# Interface mutations in a minibinder designed against GldH

The starting design was a 69-residue, three-helix minibinder that laid its first two helices across the strands and neighboring loops of the gliding motility-associated lipoprotein GldH from Lishizhenia. All structures and binding outcomes described here were computed, not measured.

Target sequence: MVNKFVMILSLGLLLASCGERPMFDNSYTFNNNAWNQNEKAVFHVEVEDTLTPYYFDVQLRTTTDYGFSNLWVMVNITAPDSTTSKQAVKVNIADDKGKWIGTKSGSLVSSAMRFSAQQFPLKGSYTFEIEQATNQEEIQEIVDVGIRIIAKEK

Starting design: GKVPLEPLIEFLKFVEEEMKKQKGAKAEELEKVFRKLLRIINDKDQKGESEVSKEEFEKVISFYKSKIQ

Computed backbone of the complex, before any changes:
């Protein structure tokens, strides 16, 4: 049956193309869903490929009790040559009407900020450090923060 | 008066770029400006406020100038 074969082949193609395969995907989990001003999430990324552009995602998972529509974080990147770069990153969590922008699963909301794809300038070990950037000594209802690095296809 | 928050965000981005150009003590002093800016912006965003006082804006500019001397 041609229609059944096409359906099976199409399903196979969807499964084969399903899911991005990240070069790096890791998260830092906070105790008691609380992120202290002095607490840095640290990630070590080994880079061999300086030719492929990569998307860089800052990921955040909050509870549905998180009281704000966004969170600003500071991301510090240390390159293999010890140069550093600090960037302010705003992660949007809900819109101005309080509707979750990210993906809600039970009592958790997953949110992310994706940067335009870029090549890594150097091969070697990169260190990413993420700090919360609020006036609060300790932000409540933050489950984890993470980094996901995914090759841009084509 | 009041100043919109967007110029402060643009200034934050400017300070980010200046920090990349500097090393040592100068970069550390610029980071103090960067952190001060970021905390102000985040406080306003969390409160849903789109403006900052003209006085506060001018104080941040003066703070920056004192750090680049």

Helix 1 ran along target residues K86 to A88, while helix 2 crossed the target's M74, W72 and A133. A mutant replaced the parent, the best design so far, only if it was predicted to bind better.

## 1. K54->Q

Binder residue K54, in helix 3, had no stable contact with GldH. Following K54->Q, the binder was predicted to bind about as strongly as before. Glutamine made no lasting contact either, which probably explained the result.

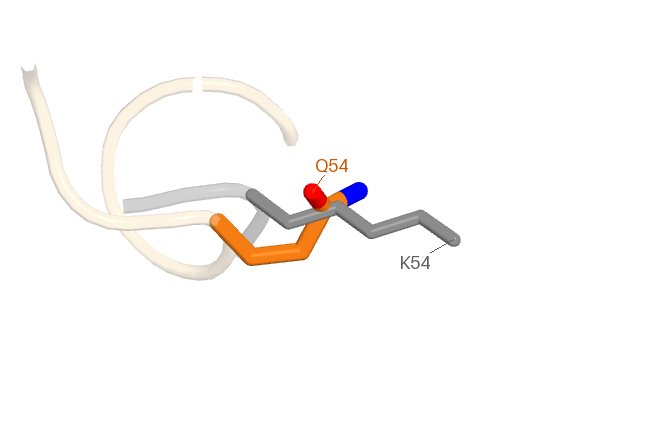
K54->Q, with the old side chain gray and the new one orange; target residues, blue in other close-ups, are too distant to appear. In every panel, a dashed line is a polar contact in that particular model; a bond that most other predictions lack is treated as absent in the text.

## 2. E16->Y

In helix 1, E16 lay against target Q87 and hydrogen-bonded to the backbone of A88. According to the prediction, the E16->Y mutant bound far worse than the parent. No reliable pose emerged, perhaps because a bulky ring could not reproduce glutamate's bond to the strand.

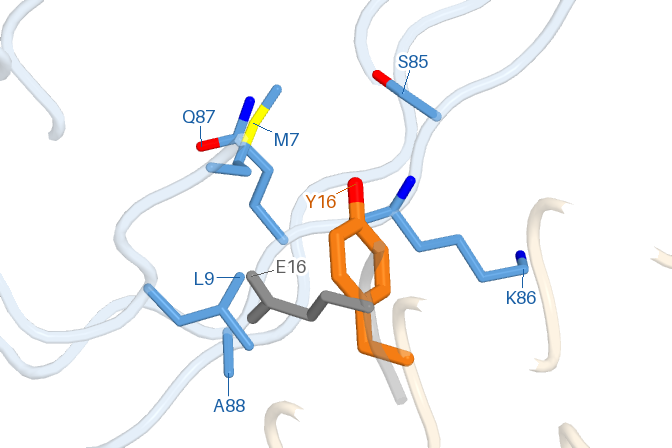
E16->Y with target residues M7, L9 and S85 to A88.

## 3. L12->M, N42->H and D43->N

L12 in helix 1 touched target A88. In helix 2, N42 hydrogen-bonded to the target backbone at W72 and A133, and D43 grazed target N135. The mutant's predicted binding was probably indistinguishable from the parent's. H42 kept the W72 bond but lost A133, while M12 reached W72 and binder Q46 bonded to the backbone of target N70. Gains and losses may have cancelled.

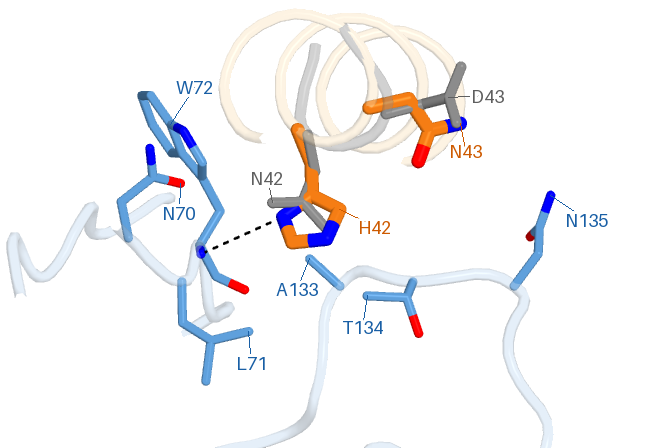
N42->H and D43->N with target residues N70 to W72 and A133 to N135.

## 4. E16->K

This mutation reversed the charge of binder E16, the partner of target Q87 and the A88 backbone. Following E16->K, predicted binding was far weaker, and the binder could not be placed with confidence. Lysine cannot accept a hydrogen bond, so this result and the tyrosine one both suggested a need for glutamate's carboxylate.

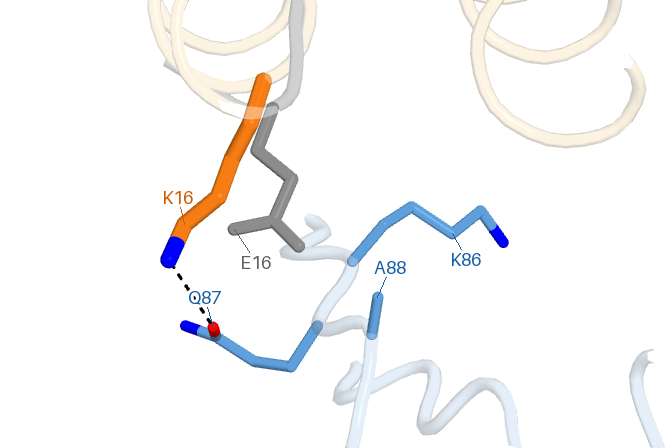
E16->K with target residues K86, Q87 and A88.

## 5. M19->R, F34->L and L38->K

M19 in helix 1 touched target K86. In helix 2, F34 covered target M74 and K86 to A88, and L38 met W72, A88 and A133. According to the prediction, the mutant bound far worse than the parent and had no dependable pose. Burying a charge at position 38 was a plausible cause, although the mutations came together.

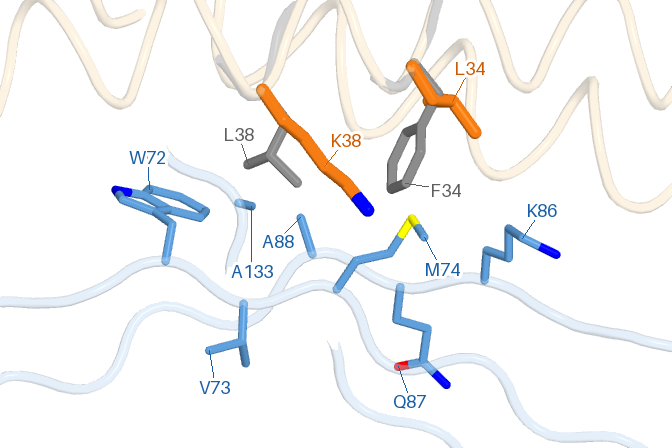
L38->K and F34->L, superimposed on the parent's pose, with target residues including W72, M74, A88 and A133.

## 6. I41->V

I41 in helix 2 rested on target W72. The calculation marked I41->V as probably tighter, and this mutant became the parent. Valine retained the W72 contact, while binder K13 gained a hydrogen bond to the target's A88 backbone and binder D45 met target N70. Removing a methyl group may have let the helices settle closer.

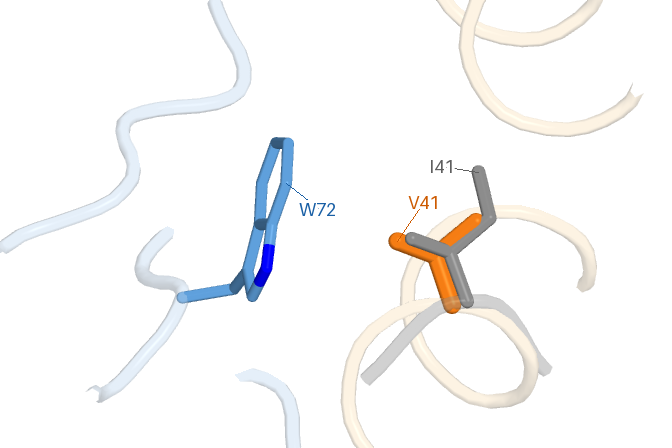
I41->V with target residue W72.

## 7. K13->E, K20->Q and L38->F

In helix 1, K13 bonded to the target's A88 backbone and K20 brushed S85, while binder L38 sat among target W72, M74, A88 and A133. Following these mutations, modelled binding was far weaker, with no trustworthy pose. Phenylalanine may have crowded its site, or glutamate may have broken the bond from position 13; the effects were not separated.

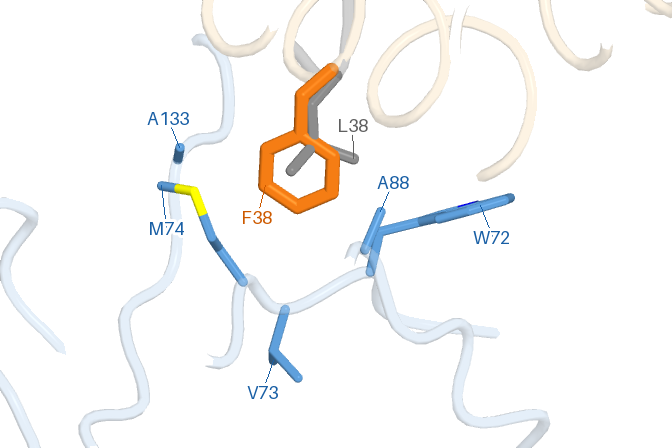
L38->F with target residues W72, V73, M74, A88 and A133.

## 8. I9->V, K13->N and E16->L

Along helix 1, I9 touched target W72, and K13 and E16 bonded to the A88 backbone. The prediction placed this mutant far below the parent and left its position uncertain. Leucine's side chain cannot hydrogen-bond, which fitted the earlier E16 results, though the other mutations may have contributed.

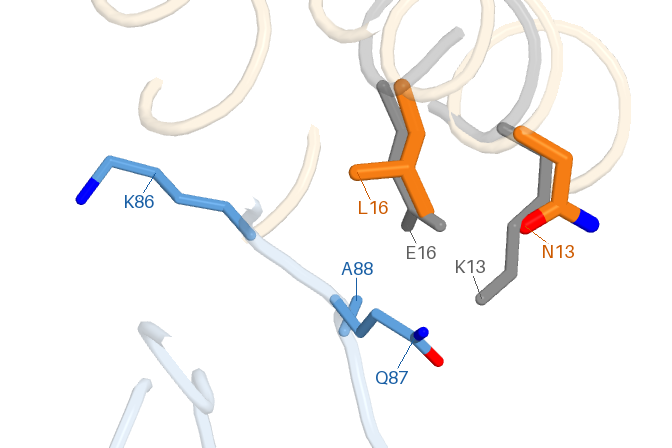
E16->L and K13->N with target residues K86, Q87 and A88.

## 9. I9->L, E31->Q and Q46->E

Binder I9 touched target W72; in helix 2, E31 formed a salt bridge with target K86 and Q46 leaned on F68. The combination was computed as probably far looser than the parent, and no convincing complex formed. Neutralizing E31 or placing a charge beside F68 might have been responsible, but neither was tested alone.

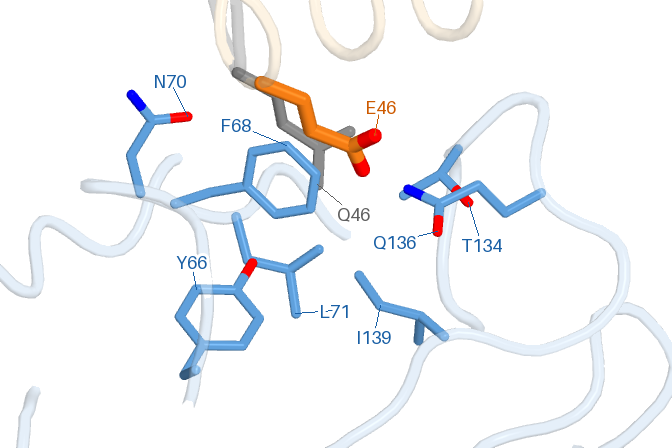
Q46->E, superimposed on the parent's pose, with target residues including Y66, F68, N70 and T134.

## 10. D45->S

D45 in helix 2 formed a salt bridge with target K90 and hydrogen-bonded to W72 and, through its own backbone, to N70. Following D45->S, the binder was predicted to bind more strongly, and the mutation was kept. Serine gave up the salt bridge but preserved the hydrogen bonds and also engaged N70 through its side chain. A small hydroxyl group, cheaper to strip of water than a carboxylate, may have suited this site.

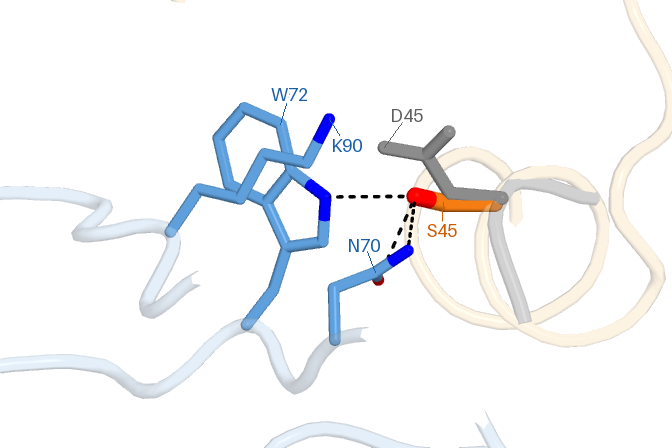
D45->S with target residues N70, W72 and K90.

## 11. F34->L

Binder F34 spanned target M74, K86, Q87 and A88. According to the prediction, the F34->L mutant bound worse than the parent. Leucine reached only M74, and binder M19 and the positively charged R35 came closer to target K86. The broad ring seemed necessary to bridge the strands.

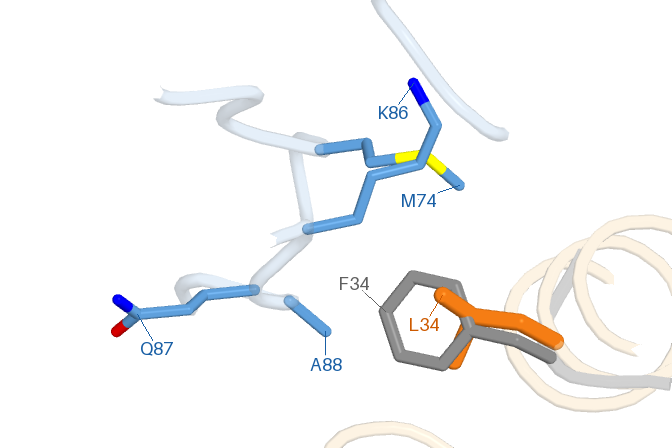
F34->L with target residues M74, K86, Q87 and A88.

## 12. R35->Y

R35 in helix 2 lay over target M74 and formed a salt bridge with E131. R35->Y was flagged as probably looser in predicted binding. Tyrosine still touched M74 and hydrogen-bonded to E131, suggesting that a neutral bond was a poor substitute for the charge pair.

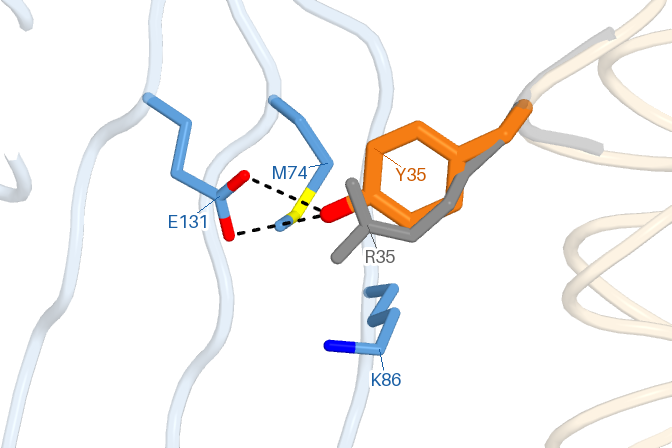
R35->Y with target residues M74, K86 and E131.

## 13. K13->A, L38->M and Q46->W

Binder K13 bonded to the target's A88 backbone, L38 filled the site beside target W72, and Q46 touched target F68. Following these mutations, the binder was expected to bind more weakly. W46 spread across target F68, N70, L71, T134, Q136 and I139, but A13 lost the backbone bond, and both M38 and binder I9 lost W72. These central losses apparently outweighed the peripheral gains.

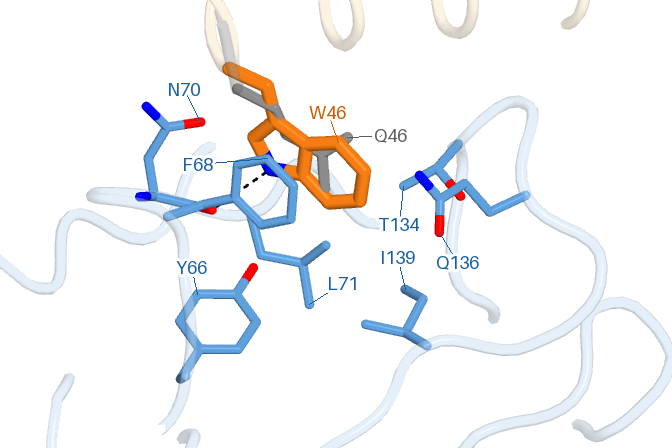
Q46->W with target residues including F68, N70, L71, T134, Q136 and I139.

## 14. S45->H

Binder S45 hydrogen-bonded to target N70 and W72. According to the prediction, the S45->H mutant bound worse than the parent. Histidine rested against W72 and bonded to it, but lost N70. Like aspartate, it may have been too large to take up serine's bonding geometry.

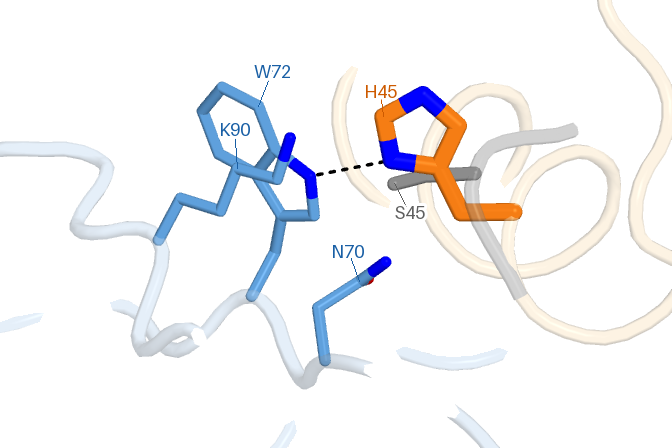
S45->H with target residues N70, W72 and K90.

## 15. K13->R, M19->F and A27->K

Binder K13 bonded to the target's A88 backbone, M19 now only skimmed target K86, and A27 in helix 2 had no persistent contact. This mutant was computed as probably tighter and became the parent. R13 preserved the A88 bond, F19 covered target T84 to S85 and K86, and K27 bonded to the T84 backbone. Binder K20 also settled on S85. Extending the interface along this strand probably helped, although no single mutation could be credited.

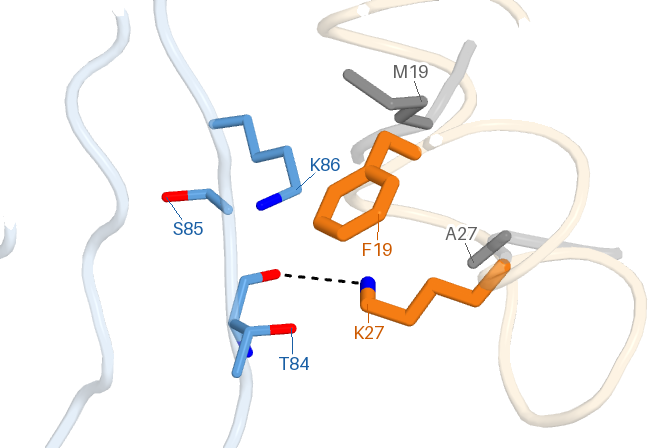
M19->F and A27->K with target residues T84, S85 and K86.

## 16. L12->N, E16->D and R35->E

Binder L12 touched target A88, E16 bonded to that residue's backbone, and R35 paired with target E131. Following these mutations, predicted binding was far weaker, and no pose was credible. Any of them could have contributed: asparagine removed a hydrophobic side chain, aspartate shortened the carboxylate's reach, and glutamate would repel E131.

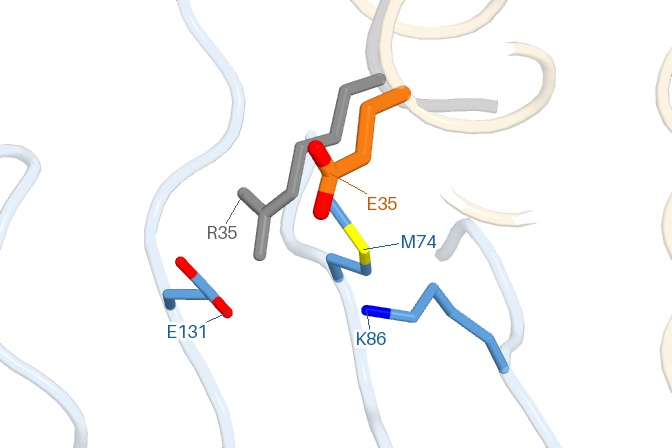
R35->E with target residues M74, K86 and E131.

## 17. I61->L

I61 in helix 3 made no sustained contact with GldH. According to the prediction, the I61->L mutant bound much like the parent. Leucine also stayed off the interface, presumably leaving it undisturbed.

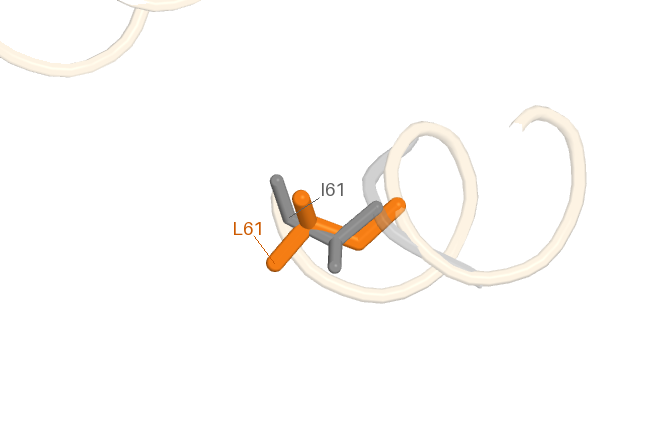
I61->L, with no target residue near enough to be drawn.

## 18. K20->A

K20 in helix 1 rested on target S85. In predicted binding, K20->A was probably indistinguishable from the parent and was not retained. Alanine only grazed target T84 and S85, implying that the lysine contact had added little.

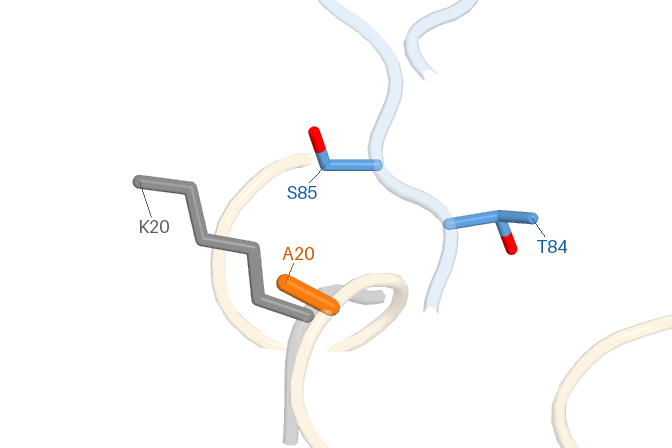
K20->A with target residues T84 and S85.

## The final design and the preferences of GldH

The best design was mutant 15, which carried K13->R, M19->F, A27->K, I41->V and D45->S. It was predicted to bind far better than the starting design, through a confidently modelled interface.

Final design: GKVPLEPLIEFLRFVEEEFKKQKGAKKEELEKVFRKLLRIVNDKSQKGESEVSKEEFEKVISFYKSKIQ

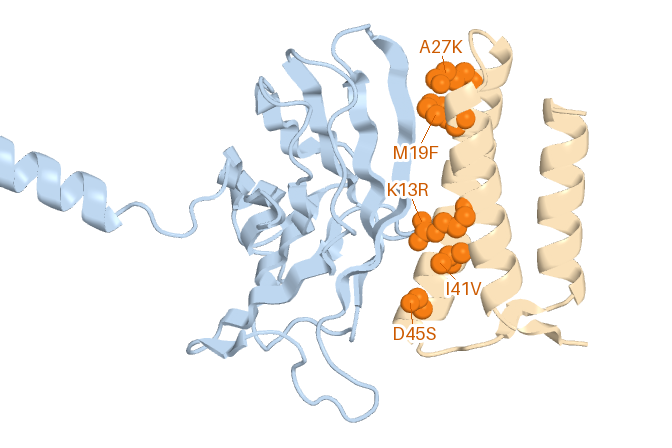
The final complex, with the target pale blue, the binder pale orange and side chains that differ from the start as orange spheres.

The predictions favored a hydrophobic center over target W72, M74 and A88, formed by an aromatic ring at binder position 34, leucine at 38 and a compact valine at 41. Around it, they favored glutamate at 16 and lysine or arginine at 13 for the target's A88 backbone, arginine at 35 for target E131, and serine at 45 for target N70 and W72. Binder F19 and K27 extended the interface to target T84, while binder E31 and N42 held K86 and the W72 and A133 backbone, respectively. Of these positions, only 16, 34, 35, 41 and 45 were tested singly.

The predictions weighed against replacing binder E16, shrinking F34, neutralizing R35 or enlarging S45 and, less directly, against charge or extra bulk at position 38. They favored added contacts at the rim when the central packing and backbone hydrogen bonds remained intact.